A largely helical surface that mixes aromatic and aliphatic side chains with lysine and arginine poses a chemical problem: a binder must cover the nonpolar patches while accommodating the charges beside them. Here that surface belongs to a Chitinimonas protein annotated as a Tat (twin-arginine translocation) pathway signal sequence. All structures and effects on binding are computed, not measured.

Target sequence: MRGPNPSRRRLLKQGVLLGVAAAGGPALAGELRLADLPAARAAIRQLQARSTLQSSAGMSPYRTLVHCAQSIEYSLSGYPQLKPRWFRASLGRSAAQYFLWRGAMQHDLDAPLPGAPAIAPDGALSEAFARLHRALDAFEQAAAHGRPLAEHFAYGPLPADQYARLHAYHLAEHLGSLGLA

Starting binder, 68 residues in two helices joined by a loop: QSESEERRERVEEARAFLADFIEQLEAVKEELERDDDDYSPEEKEFILSFAYELRDEMYDDLKKELSQ

Backbone model:
């Protein structure tokens, strides 16, 4: 018996909770798009020039910036935990290819990276920005020299150009939550 | 290439992503039904919820392209 689309109906409700600010969350977080890492760098500098930052998501601005830096650092050194290989070779790979086609991604802004150490609730924003710039510098240097990159925890192996674009899309989501969206 | 042809191409690409993903979703359901206890019930629910949410995003994008 082919049932009706109960998972579709449930996912439509979940989609409203995840992708739209209908639940009182920030509608602006999903509207920022950054095509590449140079665009992401410009966005980071715009935020860095502000005297204060506020987040429309659950993570503080400090946690958001450190989380972004961690994601890029682990693309070089290896993520602490990987999703299963079959997931990375199927659903994860498909999600990455879909986001690359779409030019943007959508994810839970408050989810930590699997297995990553907890991030302090507060800290110096100037240090978090410096760390993020250093992570981007290291990634771009590794890509430019053809150094191997670590498998992404969800998407599996990625060519450097796709990895860079997915980093930009991930940054767009988080930087949008800090006031650019 | 004209704007109408570009929109048609994006619609067909969005359709292809959705169709291919639906096939993967069936394979995922079979993988999670295996009786080897590799996954907790919570992990199985997360994986299926992720897959259904992504399918619905693909469908919503297709609807948006068709309505323009």
């Amino acid at each position: 018996m082919r049932g009706p689309n109960p998972s579709r109906r449930r996912l439509l409700k979940q989609g409203v909770l995840l992708g739209v600010a209908a639940a009182g969350g920030p509608a602006l977080a999903g509207e920022l798009r950054l095509a590449d890492l140079p665009a992401a760098r410009a966005a980071i500098r715009q935020l860095q020039a502000r005297s204060t930052l506020q987040s429309s998501a659950g993570m503080s601005p400090y946690r958001t910036l450190v989380h972004c830096a961690q994601s890029i650092e682990y693309s070089l050194s290896g993520y602490p935990q990987l999703k299963p290989r079959w997931f990375r070779a199927s659903l994860g790979r498909s999600a990455a290819q879909y986001f690359l086609w779409r030019g943007a991604m959508q994810h839970d802004l408050d989810a930590p990276l699997p297995g990553a150490p907890a991030i302090a609730p507060d800290g110096a924003l100037s240090e978090a920005f410096a760390r993020l710039h250093r992570a981007l510098d290291a990634f771009e240097q590794a890509a430019a020299h053809g150094r191997p990159l670590a498998e992404h925890f969800a998407y599996g192996p990625l060519p450097a150009d796709q990895y860079a674009r997915l980093h930009a899309y991930h940054l767009a989501e988080h930087l949008g939550s800090l006031g650019l969206a | 290439q004209s704007e109408s042809e570009e929109r048609r191409e994006r619609v067909e690409e969005a359709r292809a992503f959705l169709a291919d993903f639906i096939e993967q979703l069936e394979a995922v359901k079979e993988e999670l039904e295996r009786d080897d206890d590799d996954y907790s019930p919570e992990e199985k629910e997360f994986i299926l919820s992720f897959a259904y949410e992504l399918r619905d995003e693909m469908y919503d994008d297709l609807k948006k392209e068709l309505s323009q």

Mutations are always in the binder. Each variant is made from, and compared with, the parent, meaning the best design so far.

## Variant 1

What does Glu53Ile/Leu54Tyr/Met58Trp, all in helix 2, do?

Result: Predicted binding is far weaker, and the parent stays. In the parent, Glu53 has no steady contact, Leu54 rests against target Ala95, Tyr98 and Phe99, and Met58 meets target Tyr98. The variant cannot be placed reliably, perhaps because the larger rings crowd this patch.

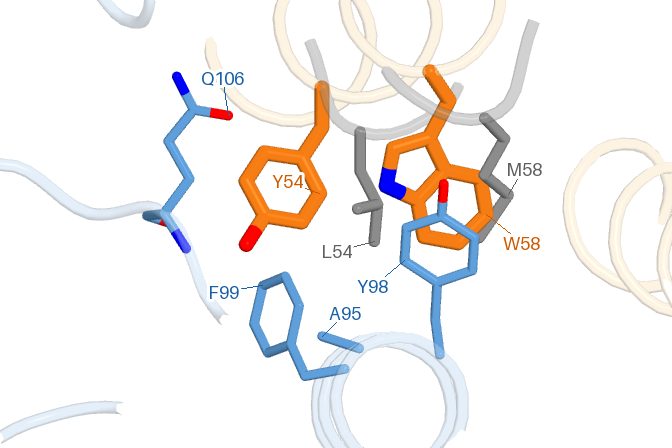
Leu54Tyr and Met58Trp overlaid on the parent's pose near target Ala95, Tyr98 and Phe99, with old side chains gray, new ones orange and target residues blue. Throughout, dashed lines are the polar contacts of just the one model drawn; the text follows the consensus of the predictions, so the two can differ.

## Variant 2

How does Phe46Asp/Arg55Thr in helix 2 compare?

Result: It scores about level with the parent and is not kept. Position 46 loses its contact with target Lys83, and the aspartate forms no salt bridge in return. Neither residue at 55 engages the target. The binder shifts, and Gln24 gains contacts with target Ser90 and Leu91, which may compensate.

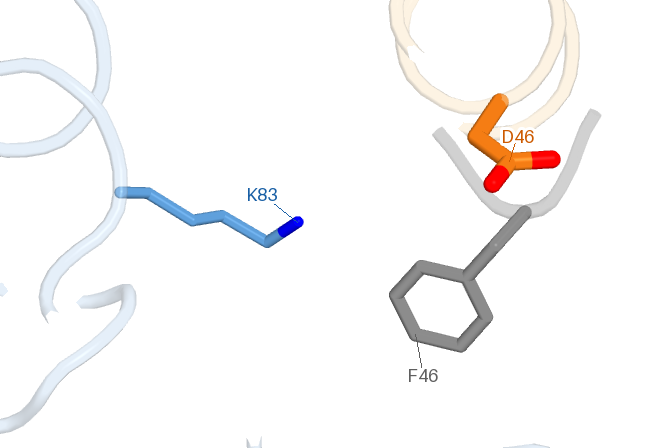
Phe46Asp with target Lys83.

## Variant 3

What follows from Glu13Tyr/Phe17Tyr/Arg55Met?

Result: The predicted effect is strongly negative, and no dependable complex emerges. On the parent's helix 1, Glu13 hydrogen-bonds to target Trp101, while Phe17 nestles against target Gln97, Tyr98 and Trp101. Position 55 has no steady contact, so the tyrosines are the likelier cause.

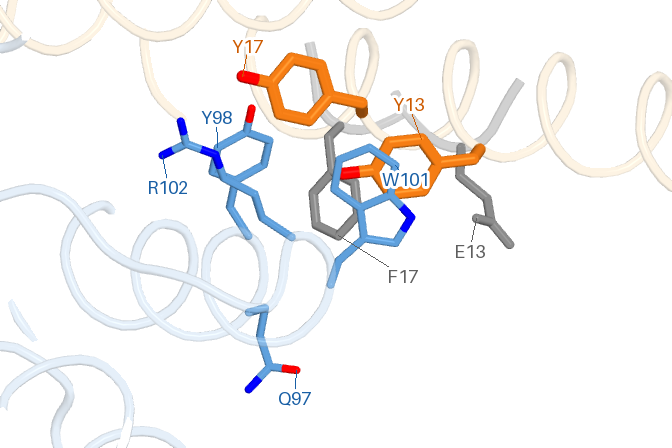
Phe17Tyr and Glu13Tyr overlaid near target Gln97, Tyr98 and Trp101.

## Variant 4

Where does Glu6Tyr/Ala16Gly/Leu54Val rank?

Result: It scores above the parent and replaces it. Val54 keeps target Ala95 but gives up Tyr98 and Phe99. In helix 1, Tyr6 grazes target Ala23 and Gly25, and Gly16 makes no steady contact. The binder resettles: Gln24 hydrogen-bonds to the target's Leu91 backbone, Glu57 meets target Arg102, and Lys64 reaches target Leu28. A smaller residue at 54 may permit this, though its effect is not isolated.

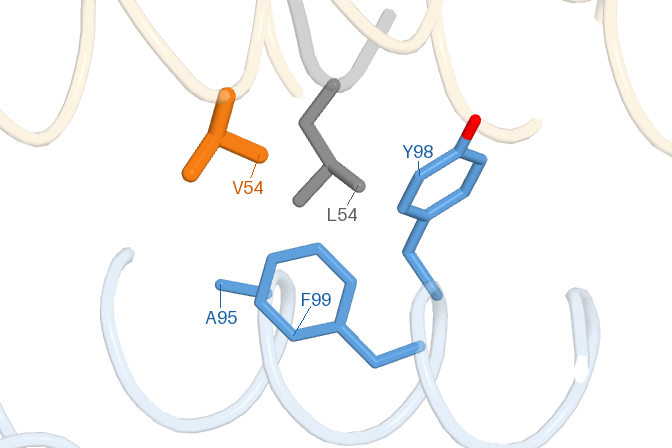
Leu54Val with target Ala95, Tyr98 and Phe99.

## Variant 5

Is Ala14Val/Phe17Val/Ile47Trp favorable or unfavorable?

Result: It is computed to be highly unfavorable. Val14 still touches target Trp101, and Trp47 in helix 2 adds target Lys83 to isoleucine's partners, Pro84, Trp86 and Phe87. Val17, however, keeps only target Tyr98, and in the shifted complex Tyr39 loses its hydrogen bond to target Trp86. Losing the ring at 17 plausibly outweighs any gain.

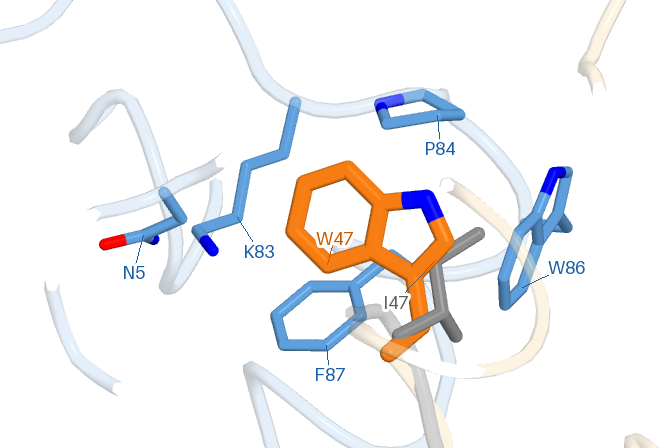
Ile47Trp near target Lys83, Pro84, Trp86 and Phe87, with the parent overlaid on the new pose.

## Variant 6

How should Phe17Leu/Val28Leu/Asp61Thr affect affinity?

Result: It is expected to reduce affinity sharply, and its placement is uncertain. Besides removing the Phe17 ring, it enlarges Val28, which sits against target Trp86 and Leu91. It also removes helix 2's Asp61, which hydrogen-bonds to target Tyr98 and forms a salt bridge with Arg102. Any of these could contribute.

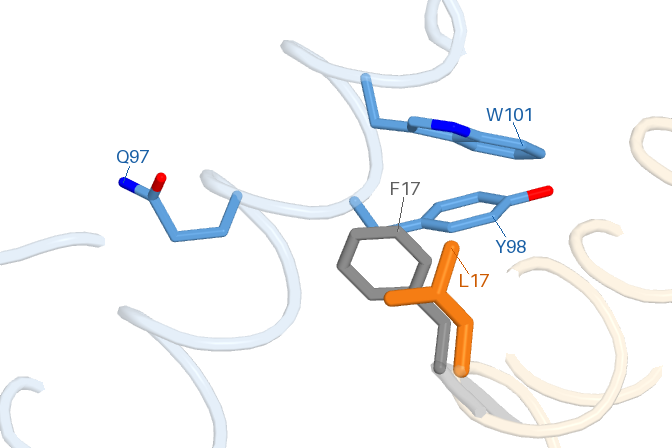
Phe17Leu overlaid near target Gln97, Tyr98 and Trp101.

## Variant 7

What happens with Phe17His/Tyr39Phe/Met58Tyr?

Result: The variant scores far below the parent, with no reliable binding mode. Histidine offers a smaller, more polar ring at 17. In the loop, Phe39 lacks the hydroxyl for tyrosine's hydrogen bond to target Trp86, and Tyr58 adds bulk where methionine meets target Tyr98.

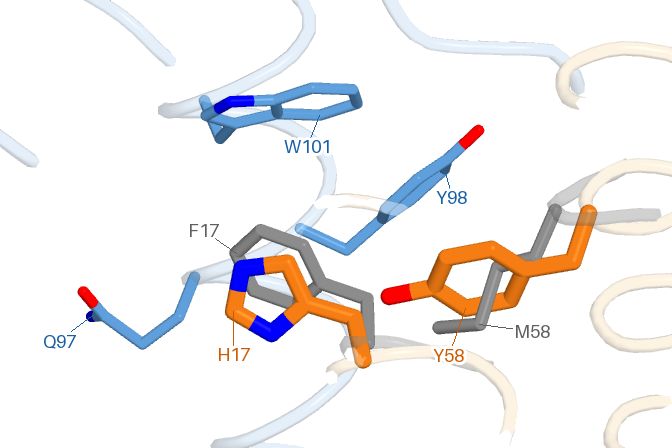
Phe17His and Met58Tyr overlaid near target Gln97, Tyr98 and Trp101.

## Variant 8

How does Arg10Tyr/Phe17Leu/Met58Tyr fare?

Result: Predicted binding is much weaker, and the binder finds no convincing position. The parent's Arg10, in helix 1, lies against target Trp101 and hydrogen-bonds to the Ala23 backbone. All three mutations alter partners of target Tyr98 or Trp101, suggesting that this patch is demanding.

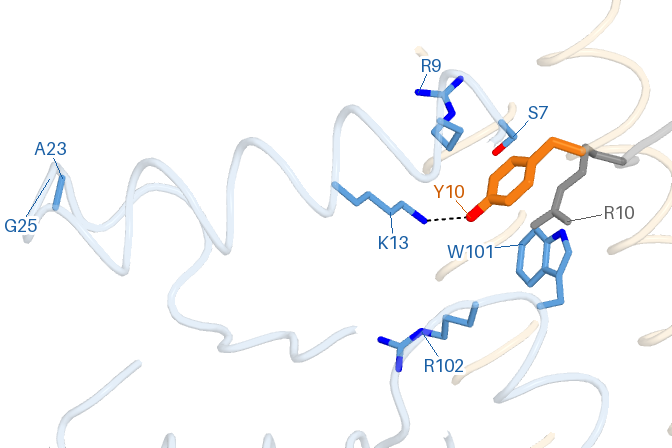
Arg10Tyr with target Ala23, Gly25 and Trp101.

## Variant 9

What is the effect of Phe21His/Leu32Pro/Ile47Val?

Result: The predicted effect is large and negative. The binder docks differently, with His21 in helix 1 hydrogen-bonding to target Ser94 but losing phenylalanine's contact with Leu91. Val47 retains only target Trp86. Pro32 loses leucine's light touch on that tryptophan and may distort helix 1. Reduced nonpolar coverage is a plausible explanation.

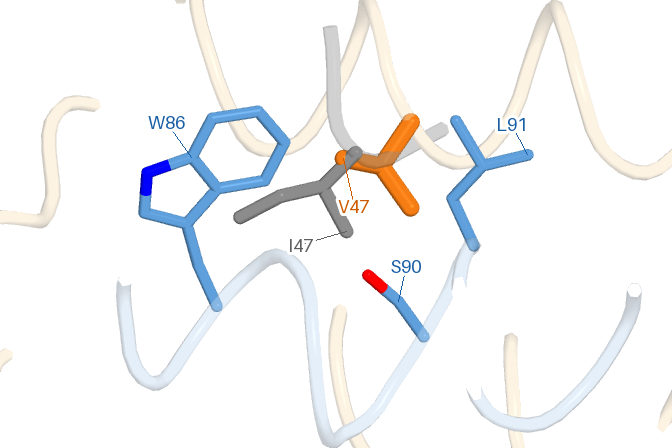
Ile47Val near target Trp86, Ser90 and Leu91, with the parent overlaid on the new pose.

## Variant 10

Which way does Leu25Val/Tyr39His/Phe50Asn move the prediction?

Result: It is computed to be very unfavorable. Val25, like leucine, only brushes target Leu91. His39 skims target Pro84 and Trp86 without the hydrogen bond. In helix 2, Asn50 gives up phenylalanine's contacts with target Phe87 and Ala95 and just grazes Lys83. A small amide probably covers that nonpolar surface poorly.

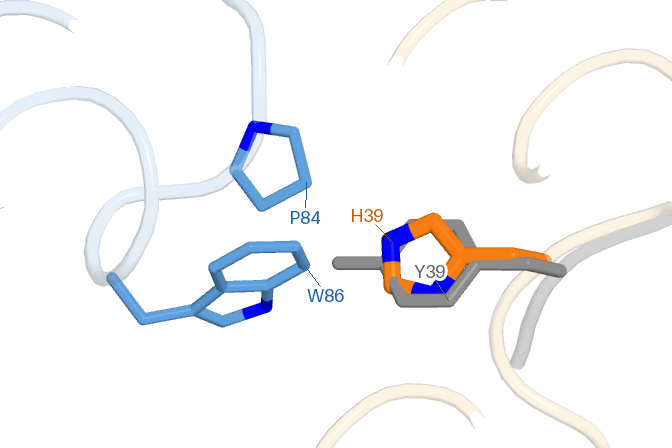
Tyr39His near target Pro84 and Trp86, with the parent overlaid on the new pose.

## Variant 11

What does Glu13Phe/Phe21Val, both in helix 1, do?

Result: A steep reduction in affinity is expected, and the complex is poorly defined. Phe13 cannot make glutamate's hydrogen bond to target Trp101, and valine may be too short to span target Leu91 and Ser94 as Phe21 does.

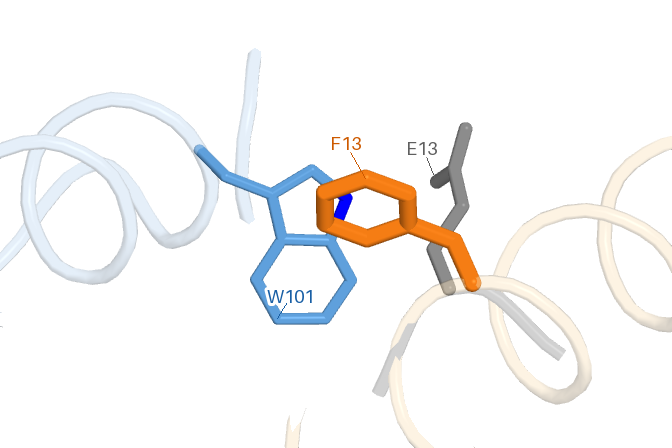
Glu13Phe overlaid near target Trp101.

## Variant 12

How does Tyr6Lys/Lys64Arg compare?

Result: Predicted binding is essentially unchanged, so the parent stays. Lys6 loses the faint contacts with target Ala23 and Gly25, which suggests they matter little. Late in helix 2, Arg64 keeps lysine's contact with target Leu28 but brings positive charge close to target Arg102.

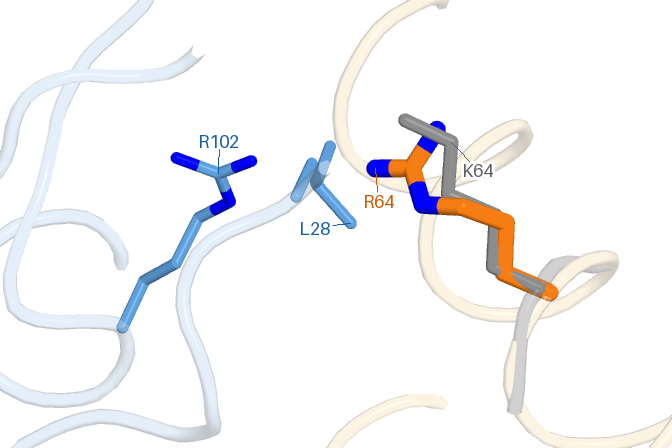
Lys64Arg near target Leu28 and Arg102, with the parent overlaid on the new pose.

## Variant 13

What follows from Glu13Ile/Asp61His?

Result: Predicted binding is stronger, and this becomes the parent. Ile13 lies against target Trp101 without glutamate's hydrogen bond. His61 gives up the salt bridge to target Arg102 but still touches it, keeps the hydrogen bond to Tyr98, and adds contact with Trp101. As the binder shifts, Phe46 gains a backbone hydrogen bond to target Lys83 and reaches Pro114. Covering the tryptophan may be worth more than the lost polar pairings.

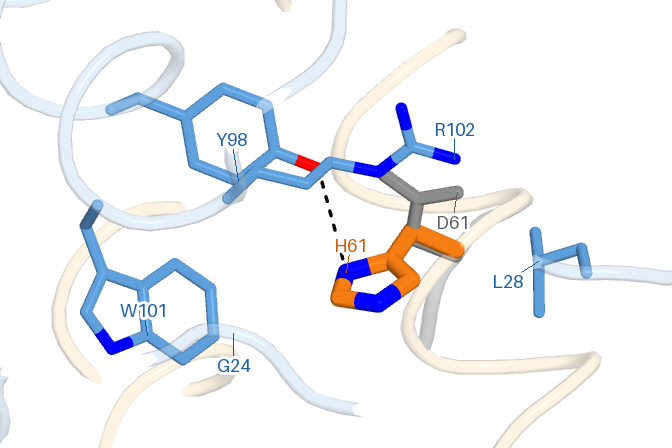
Asp61His near target Tyr98, Trp101 and Arg102, with the parent overlaid on the new pose.

## Variant 14

How should Ala14Leu/Leu32Phe/Glu57Gln affect affinity?

Result: It is expected to enhance affinity and becomes the parent. Leu14 reaches target Tyr98 as well as Trp101, and Phe32 takes over leucine's contact with target Trp86. In helix 2, Gln57 swaps a salt bridge to target Arg102 for a hydrogen bond and loses Met105, while keeping Phe99 and a hydrogen bond to the Gln106 backbone. Fuller coverage of the aromatic residues may explain the gain.

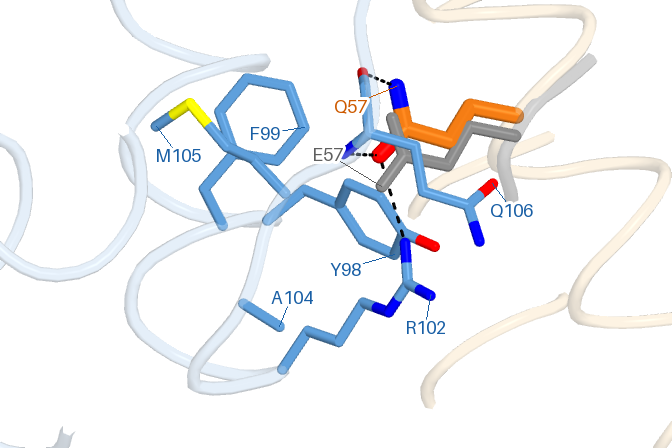
Glu57Gln with target Phe99, Arg102, Met105 and Gln106.

## Variant 15

Where does Ser2Thr/Glu3Pro/Tyr39Ala rank?

Result: It scores about the same as the parent and is not adopted. Positions 2 and 3 make no steady contact. Ala39 loses target Pro84 and Trp86, hydrogen bond included. After a shift, Glu43 meets target Pro84, and Val28 and Ala51 lean on target Leu91, possibly making up the difference.

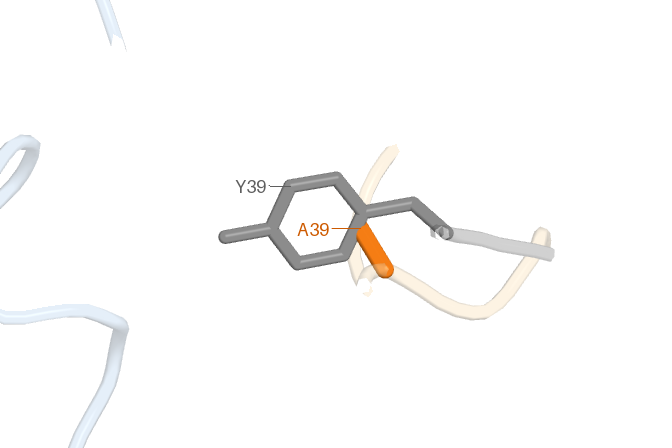
Tyr39Ala, with the parent overlaid on the new pose and no target residue close enough to draw.

## Variant 16

What happens with Ser4Ala/Leu66Lys?

Result: The predicted effect is neutral, and the parent stays. Both positions lie near the binder's ends and have no steady target contact before or after, which probably explains the tolerance.

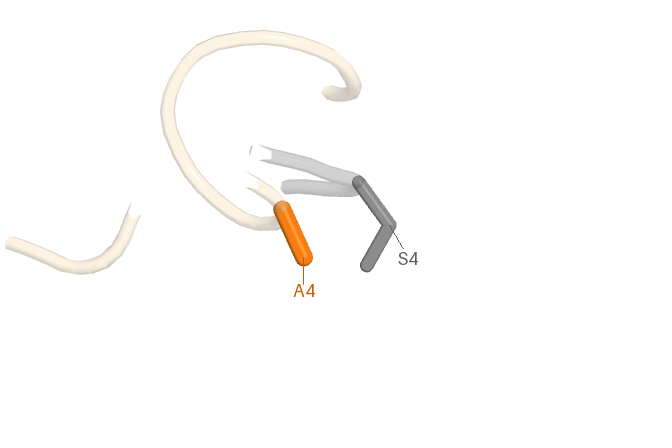
Ser4Ala, with no target residue close enough to draw.

## Variant 17

How does Gln1Met/Glu26Gln/Ala51Ser fare?

Result: Predicted binding hardly changes, so the variant is set aside. Positions 1 and 26 stay clear of the target. In helix 2, Ser51 brushes target Leu91, as alanine does, and also Phe87. Glu43 gains target Pro84, while Phe46 loses its backbone hydrogen bond to target Lys83.

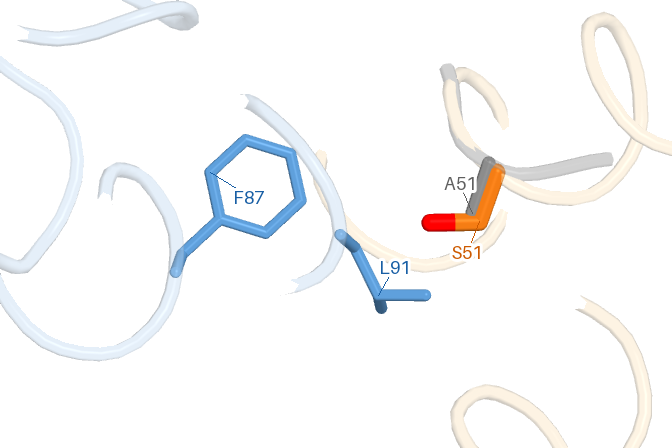
Ala51Ser near target Phe87 and Leu91, with the parent overlaid on the new pose.

## Variant 18

Is Gly16Gln/Phe21Ile/Ala51Leu favorable or unfavorable?

Result: It is computed to be strongly unfavorable, with no trustworthy placement. Ile21 removes the ring against target Leu91 and Ser94. Gln16 and Leu51 add bulk where small residues just graze target Lys13 and Leu91, respectively, so crowding may contribute too.

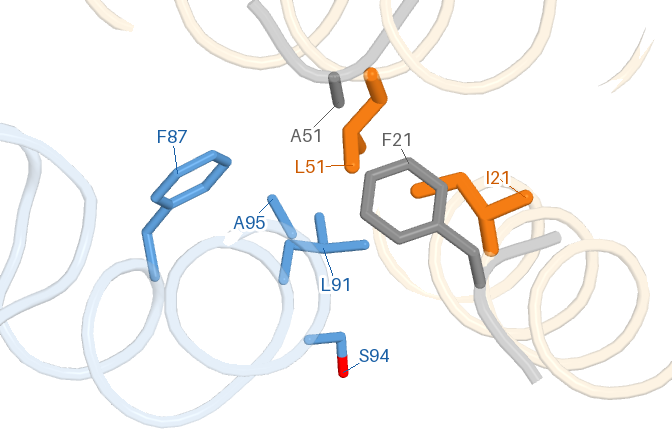
Phe21Ile and Ala51Leu overlaid near target Phe87, Leu91, Ser94 and Ala95.

## What this target wants

The best design is variant 14, which carries Glu6Tyr/Glu13Ile/Ala14Leu/Ala16Gly/Leu32Phe/Leu54Val/Glu57Gln/Asp61His. It scores far above the starting binder, and its interface is confidently predicted.

Final sequence: QSESEYRRERVEILRGFLADFIEQLEAVKEEFERDDDDYSPEEKEFILSFAYEVRDQMYDHLKKELSQ

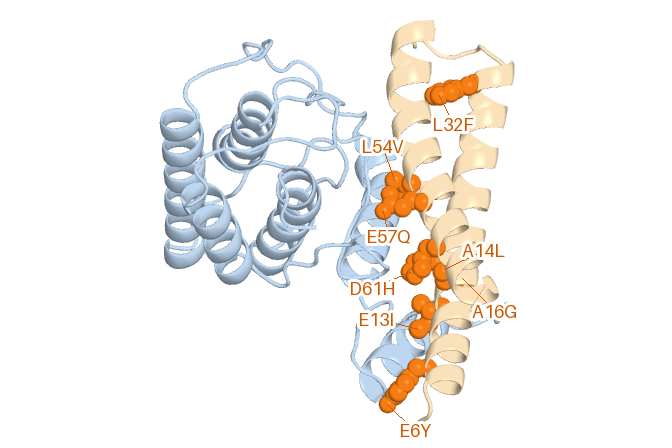
The final complex, with the target pale blue, the binder pale orange and side chains that differ from the start as orange spheres.

The predictions favor close coverage of the target's Tyr98 and Trp101 region by binder Arg10, aliphatic residues at 13 and 14, Phe17, Met58 and His61. Near target Arg102, neutral hydrogen-bonding residues at 57 and 61 serve without salt bridges.

In the middle of the site, they favor binder Phe21 and hydrogen-bonding Gln24 against target Leu91 and Ser94, with a compact valine at 54 beside target Ala95. Around target Trp86 and Phe87, they favor nonpolar side chains: binder Val28, Phe32, Ile47 and Phe50. The binder's ends, Tyr39 and Phe46 appear more forgiving.

The predictions argue most consistently against replacing binder Phe17 or Phe21. They also disfavor variants with aromatic rings at 13 or 58, proline at 32 or asparagine at 50. Because every mutation comes with others, these preferences are inferences from combinations.